Q: The target is phosphohistidine phosphatase from Pseudomonadota: MKRLTLLRHAKSSWGQPGLADHDRPLNQRGQHDAPLMARRLVTHDVRPSLIVTSSAKRARQTAKLLAREIGYPIEFMHTEKSLYLADPTTILEVIETQEDAFSDIIICCHNPGITDLANQLSGLAIDNVPTCGMVIITTDTDHWSEIASSARSFIGFDYPKKTQ

The starting minibinder is: MTEKERRDRELFEIIKRLTKRVEEDPSFLEELKRELRKLLAQTDDPSVAKSLQARFMEIWWKYTR

Backbone model:
Amino acid sequence: MKRLTLLRHAKSSWGQPGLADHDRPLNQRGQHDAPLMARRLVTHDVRPSLIVTSSAKRARQTAKLLAREIGYPIEFMHTEKSLYLADPTTILEVIETQEDAFSDIIICCHNPGITDLANQLSGLAIDNVPTCGMVIITTDTDHWSEIASSARSFIGFDYPKKTQ
Amino acid sequence: MTEKERRDRELFEIIKRLTKRVEEDPSFLEELKRELRKLLAQTDDPSVAKSLQARFMEIWWKYTR
């Protein structure tokens, strides 16, 4: 059994003049939401063997805050450049090429690709995964390359403003 | 068996031994993490590096919950 968590980066600041989109950092709300959602992730029994993040600063900061909060060693996070503003096909390709020894993976990247992929894999009709929102899916396959063609179970859709 | 295959196999045996050490005494978990970093530097095969990390993370969560 494998578990996948699709995580949208937390809320970012609007760029300072001259700051590239790729380099926009989290704002204060995003800095608050990432550890909050990390603690909610624990209540879903997510124990990542791998965290993969887009190269965007806002995604890397989200993943780092989350990793610190749940006790994941931050030196084992992977940055994947192709996840920057990736469409759902590209996000899926990154997932499908992961080592099968990783049984629990968090992917931190961007909308609309993450919302679109979450719907493709879960069969739901989520209008929008909010910033720092997460969709958790399990599959019975032993191979990440088979995730799209295997039986999958939707576990949860959670986000900062969701009533607990 | 190639020299690379033999070296990669040795890395997995080292992890296996260190894992048994942690199972006997969990206080060695941080030492295992430091040794894993050294082992990851000894392979240029991304698949081997990721497999080593995956084995380590299973142990990590067992003892750090």
């Amino acid at each position: 059994m494998k578990r996948l968590t699709l995580l949208r980066h937390a809320k970012s600041s609007w760029g300072q003049p001259g700051l590239a989109d790729h380099d926009r950092p989290l704002n204060q709300r995003g800095q608050h939401d990432a550890p909050l959602m990390a603690r909610r992730l624990v209540t879903h029994d997510v124990r990542p063997s791998l965290i993969v993040t887009s190269s965007a600063k806002r995604a890397r900061q989200t993943a780092k805050l989350l990793a610190r909060e749940i006790g994941y060693p931050i030196e084992f996070m992977h940055t994947e450049k192709s996840l920057y503003l990736a469409d759902p096909t590209t996000i899926l390709e990154v997932i499908e090429t992961q080592e099968d020894a990783f049984s629990d993976i968090i992917i931190c990247c961007h909308n609309p690709g993450i919302t679109d992929l979450a719907n493709q894999l879960s069969g739901l009709a989520i209008d929008n995964v909010p910033t720092c929102g997460m969709v958790i899916i399990t599959t019975d396959t032993d191979h990440w390359s088979e995730i799209a063609s295997s039986a999958r179970s939707f576990i949860g859709f959670d986000y900062p403003k969701k009533t607990q | 068996m190639t020299e690379k295959e033999r070296r990669d196999r040795e890395l997995f045996e080292i992890i296996k031994r260190l894992t048994k050490r942690v199972e006997e005494d969990p206080s060695f978990l941080e030492e295992l993490k430091r040794e894993l970093r050294k082992l990851l530097a000894q392979t240029d095969d991304p698949s081997v590096a990721k497999s080593l990390q995956a084995r380590f993370m299973e142990i990590w969560w067992k003892y750090t919950r």

Every structure and binding outcome here is computed, and none is measured.

What is your verdict on binder replacement T19S: a help, a hindrance, or neither?

A: Neither, really, in the prediction. Position 19, on the binder's first helix, makes no lasting target contact as threonine or serine. The starting sequence remains the working design.

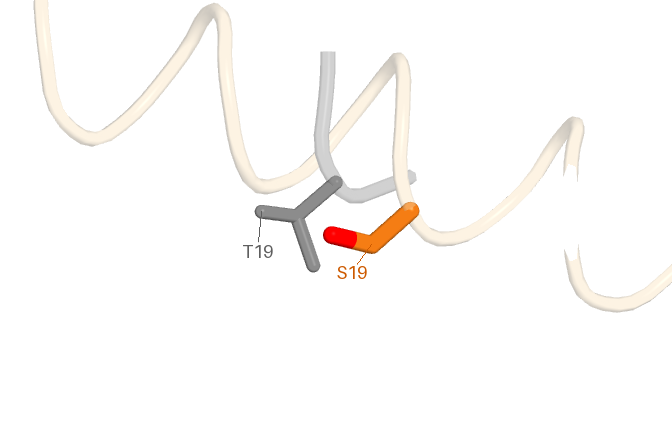
T19S, with no target residue near enough to draw; close-ups show old side chains in gray, new ones in orange and target residues in blue. Dashes in these pictures mark polar contacts in a single prediction; some don't hold up in repeat predictions, and the text doesn't count them.

Q: Does L36I+W61F weaken or strengthen the binder's grip?

A: It weakens the predicted grip and is dropped. W61, on helix 3, lies against target R47, P48, I70, G71 and Y72 and hydrogen-bonds to the P48 backbone. Phenylalanine, smaller and lacking the ring NH, loses that bond and the G71 contact. On helix 2, isoleucine only grazes target F76, where leucine packs. Either replacement could be responsible.

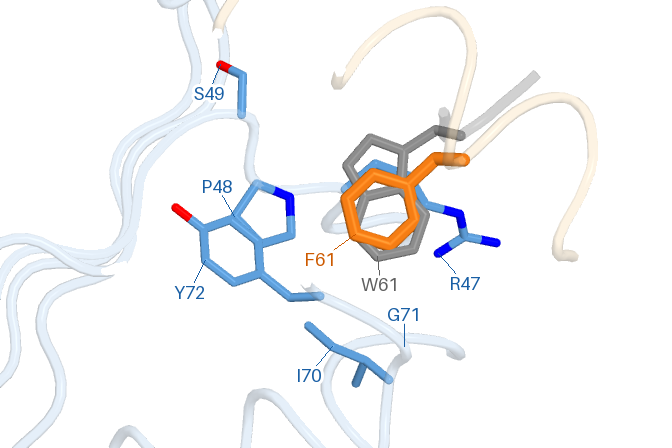
W61F beside target R47, P48, I70, G71 and Y72.

Q: Does A54M+F56I improve binding, or is it a liability?

A: It's a large predicted liability, so the working design stays. On helix 3, A54 sits against target A101 and F102, and F56 against target F76. The mutant cannot be placed reliably, so its contacts are unknown. Crowding at 54 and lost aromatic packing at 56 are only possibilities.

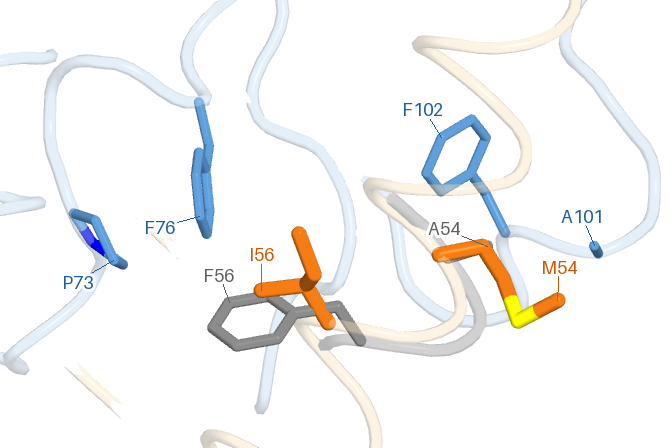
A54M+F56I with target P73, F76, A101 and F102.

Q: Does R9A weaken or strengthen binding?

A: Neither; predicted binding is steady. Neither residue at this helix 1 position holds a target contact. Binder Q53 loses its hydrogen bond to target Y72 without evident cost, and R9 stays.

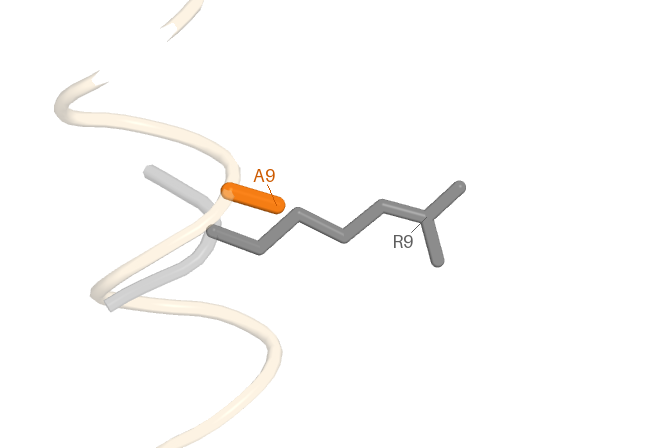
R9A, with no target residue close enough to show.

Q: Does the S51K mutant gain or lose affinity compared with the working design?

A: It gains predicted affinity and becomes the working design. Serine, on helix 3, scarcely reaches target E99, whereas lysine packs against it. A longer, positive side chain plausibly suits that acidic neighbor, even though binder S47 loses its hydrogen bond to it.

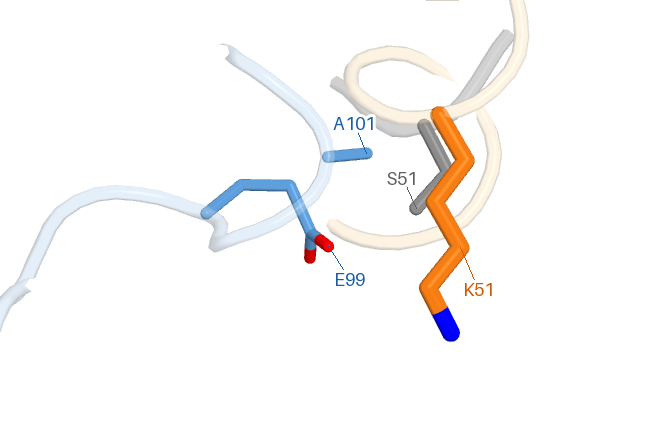
S51K near target E99 and A101.

Q: Is L40I+W61Q harmful or helpful to the complex?

A: Harmful, as modelled, so it is set aside. Glutamine hydrogen-bonds to target R47 and P48 but gives up tryptophan's packing on P48, I70, G71 and Y72. On helix 2, isoleucine keeps little of leucine's contact with target F76. Polar bonds may be a poor substitute for a broad ring, though neither replacement is isolated.

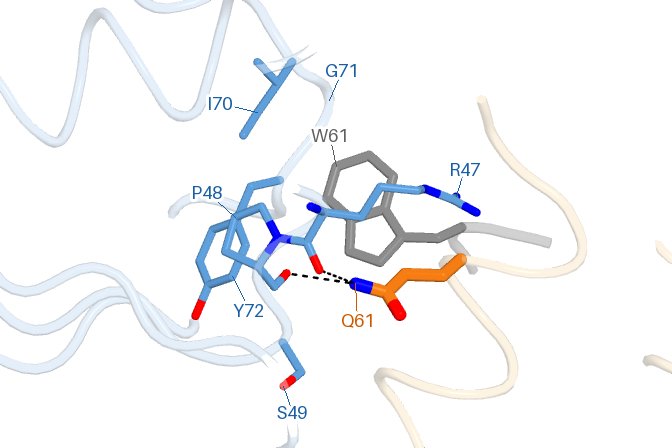
W61Q with target R47, P48, I70, G71 and Y72.

Q: What is your verdict on E58S+R65Y: a help, a hindrance, or neither?

A: A predicted hindrance, and it is not kept. Position 58 has no lasting contact either way. In the binder's tail, tyrosine retains packing on target V42 and R47, adds I70, and trades a backbone hydrogen bond with V46 for one with I70. It also removes a positive charge beside R47, so local contacts hardly explain the decline. Elsewhere, binder K33 loses its salt bridge and R37 its packing with target E75, which may matter.

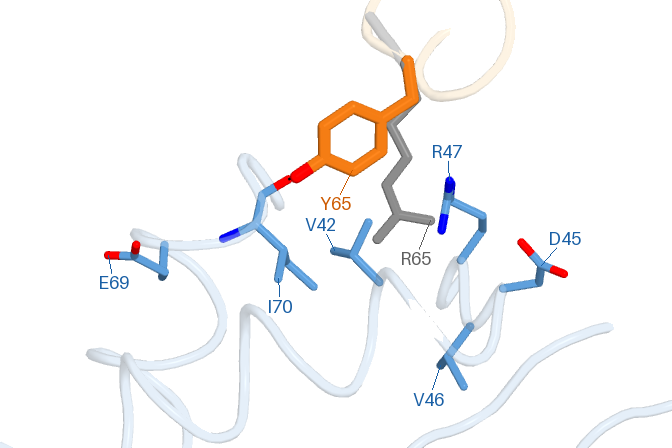
R65Y among target V42, V46, R47 and I70.

Q: Does R37L+K51Q weaken or strengthen the grip?

A: It strengthens the modelled grip, and both carry forward. On helix 2, leucine keeps arginine's contact with target E75 and adds F76, a good partner for a nonpolar side chain. Glutamine still rests on target E99, and binder S47 regains its hydrogen bond there. Either replacement may contribute.

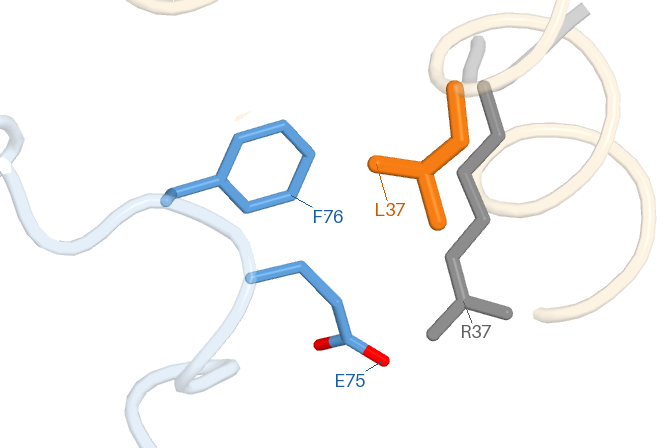
R37L beside target E75 and F76.

Q: Does K33R+L40Q improve binding, or is it a liability?

A: It improves predicted binding, and both join the working design. On helix 2, K33 packs against target P73 and F76; arginine keeps P73 and forms a salt bridge with E75. Glutamine at 40 only brushes target F76, so the charge pairing plausibly outweighs the lost packing.

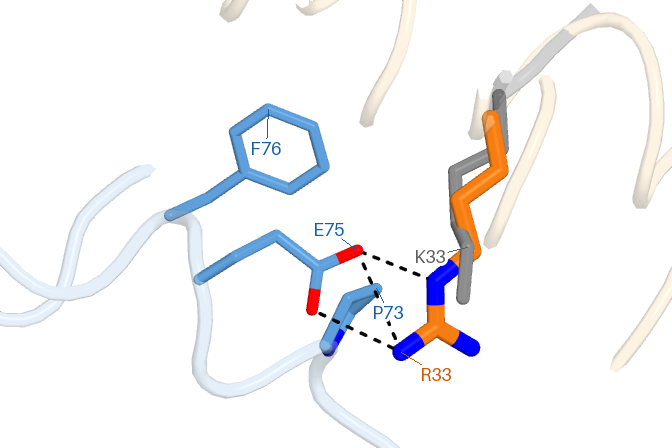
K33R with target P73, E75 and F76.

Q: Does R33E+Q40L weaken or strengthen binding?

A: It weakens predicted binding greatly and is discarded. Leucine restores packing on target F76, but glutamate loses the P73 contact and puts a negative charge beside target E75 in place of the salt bridge. Repulsion is the likely cause.

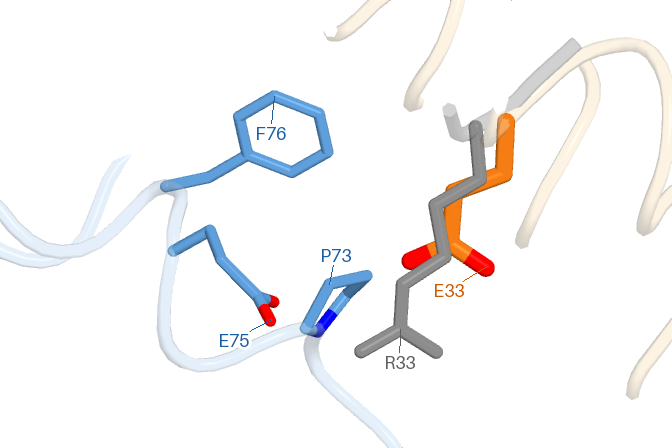
R33E with target P73, E75 and F76.

Q: Does the Q51Y+A54I mutant gain or lose affinity?

A: It loses predicted affinity, so the working design stands. Tyrosine abandons glutamine's contact with target E99, while isoleucine, like alanine, touches target A101 and F102. Some contacts appear elsewhere, but losses include binder R33's salt bridge and S47's hydrogen bond. The added bulk may shift how the binder sits.

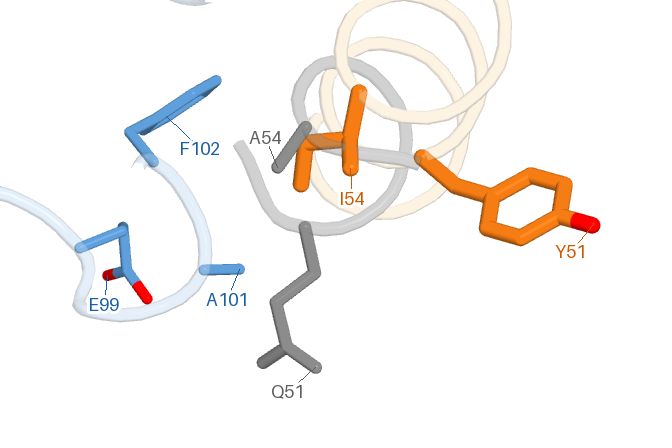
Q51Y+A54I near target E99, A101 and F102.

Q: Is K50F+R65I harmful or helpful to the complex?

A: Very harmful in the prediction, and neither is kept. On helix 3, phenylalanine retains lysine's contacts with target E99 and F102 but loses H78. Isoleucine at 65 keeps target R47 but loses V42. These modest changes don't fully explain so large a drop.

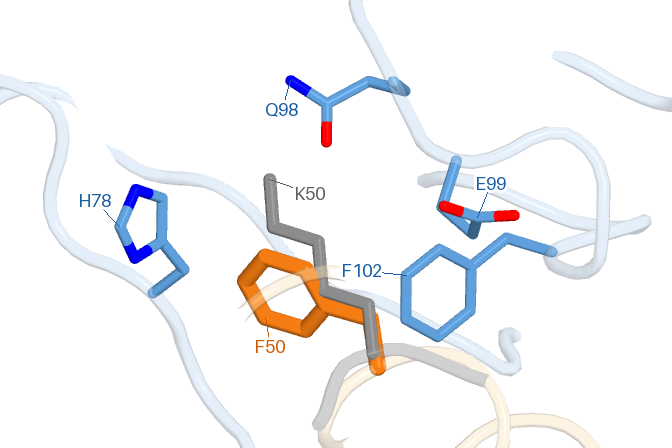
K50F beside target H78, E99 and F102.

Q: And your verdict on R33Y+W61I+R65Q: a help, a hindrance, or neither?

A: A major predicted hindrance, so all three are dropped. Isoleucine touches only target R47 and S49, forfeiting tryptophan's hydrogen bond and most of its packing. Tyrosine adds packing but exchanges the salt bridge to target E75 for a hydrogen bond. Glutamine leaves target V42 and bonds to the I70 backbone. Losing W61 is a plausible cause, but it is not isolated.

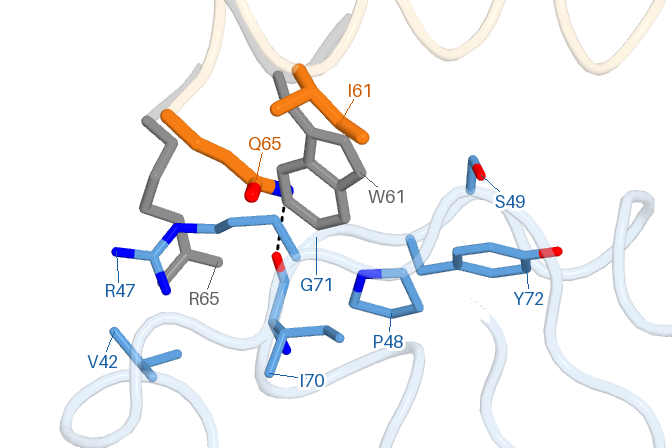
W61I+R65Q with target V42, R47, P48, S49, I70 and Y72.

Q: Does L37F+A54V+W60L weaken or strengthen the grip?

A: It sharply weakens the computed grip, leaving the working design unchanged. W60, on helix 3, packs against target P73 and hydrogen-bonds to the G71 backbone; leucine does neither. Phenylalanine at 37 adds target P73. Valine keeps alanine's partners, yet nearby binder S47, K50 and Q51 each lose a contact. Both the missing tryptophan and crowding at 54 could contribute.

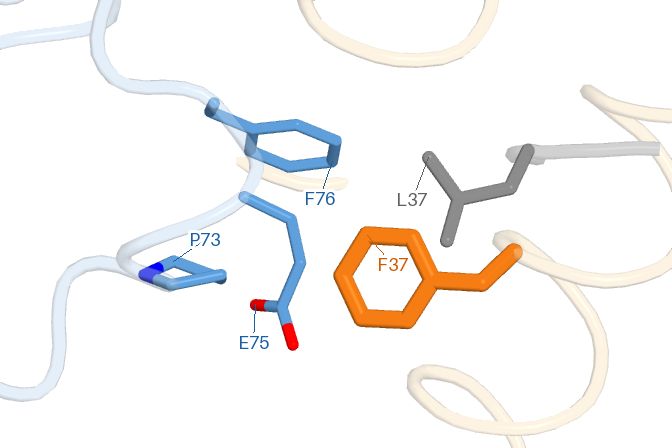
L37F beside target P73, E75 and F76.

Q: Does L37K+S47N+K50A improve binding, or is it a liability?

A: It improves predicted binding, and all three carry forward. Lysine's long chain preserves packing on target E75 and F76, and it adds a hydrogen bond to the E75 backbone. Asparagine, on helix 3, maintains serine's bond to target E99. Alanine still touches target E99 and F102 but releases H78. Binder Q51, Q53 and A54 also shed contacts, so the gain is only partly explained and cannot be assigned to one replacement.

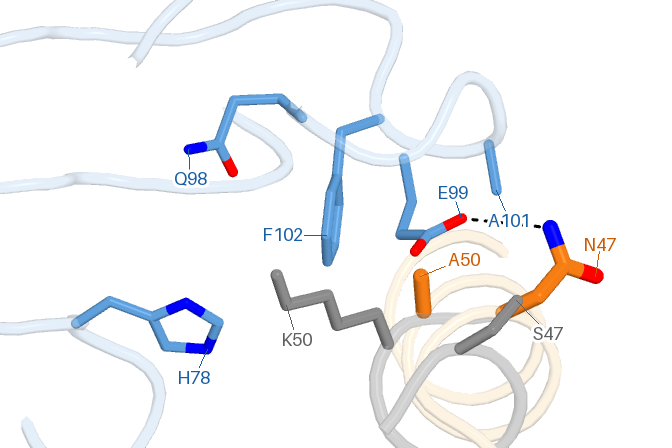
S47N+K50A near target H78, E99 and F102.

Q: Does A50M+K62Q weaken or strengthen binding?

A: It weakens predicted binding severely and is rejected. Position 62 has no lasting target contact either way. Methionine meets target E99 and F102 as alanine does, but binder N47 loses its hydrogen bond to target E99, and binder Q53 its bond to the target S49 backbone. Methionine may displace these neighbors, although the earlier lysine shows that a long side chain can fit.

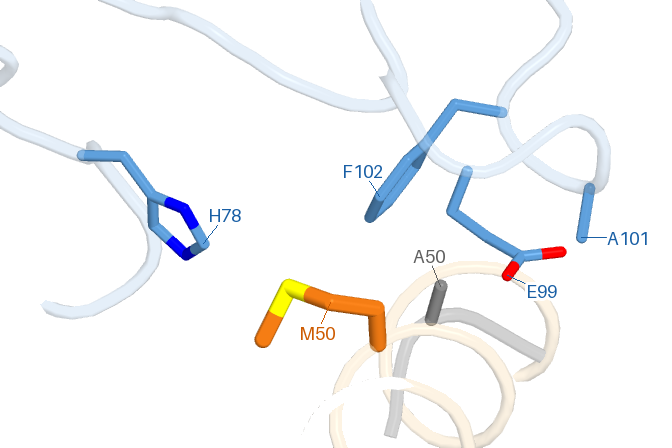
A50M with target H78, E99, A101 and F102.

Q: Which design is best overall?

A: The working design carrying K33R+R37K+L40Q+S47N+K50A+S51Q, which has a confidently modelled interface and is predicted to bind far better than the start: MTEKERRDRELFEIIKRLTKRVEEDPSFLEELRRELKKLQAQTDDPNVAAQLQARFMEIWWKYTR

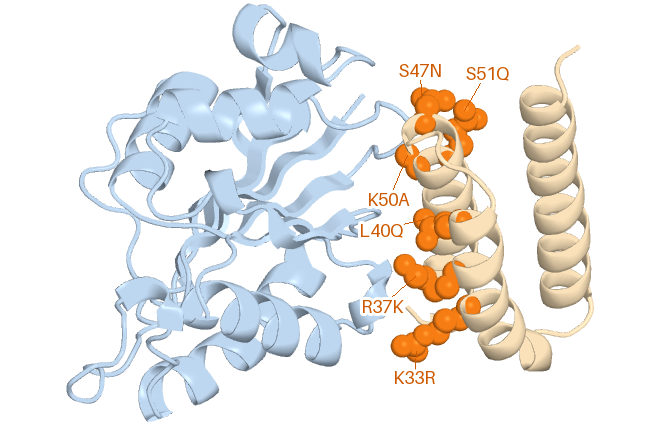
The whole final complex, with the target pale blue, the binder pale orange and side chains that differ from the start as orange spheres.

Q: What does this target want from a binder?

A: The predictions favor an interface carried by binder helices 2 and 3. Tryptophans at 60 and 61 combine broad packing with hydrogen bonds to the target backbone. Binder L36, F56 and M57 cover the patch around target Y72, P73 and F76, while binder Q53 bonds to the backbone of target S49 and F76.

Near target E75, they favor arginine at 33 for a salt bridge and lysine at 37 for packing and hydrogen bonding. Near target E99, A101 and F102, they favor polar residues at 47 and 51, with alanines at 50 and 54. Arginine stays at 65 despite neighboring target R47.

They disfavor a negative charge at 33, smaller residues at 56, 60 or 61, larger ones at 54, and phenylalanine or methionine at 50. These warnings all come from combined replacements, so each remains an inference.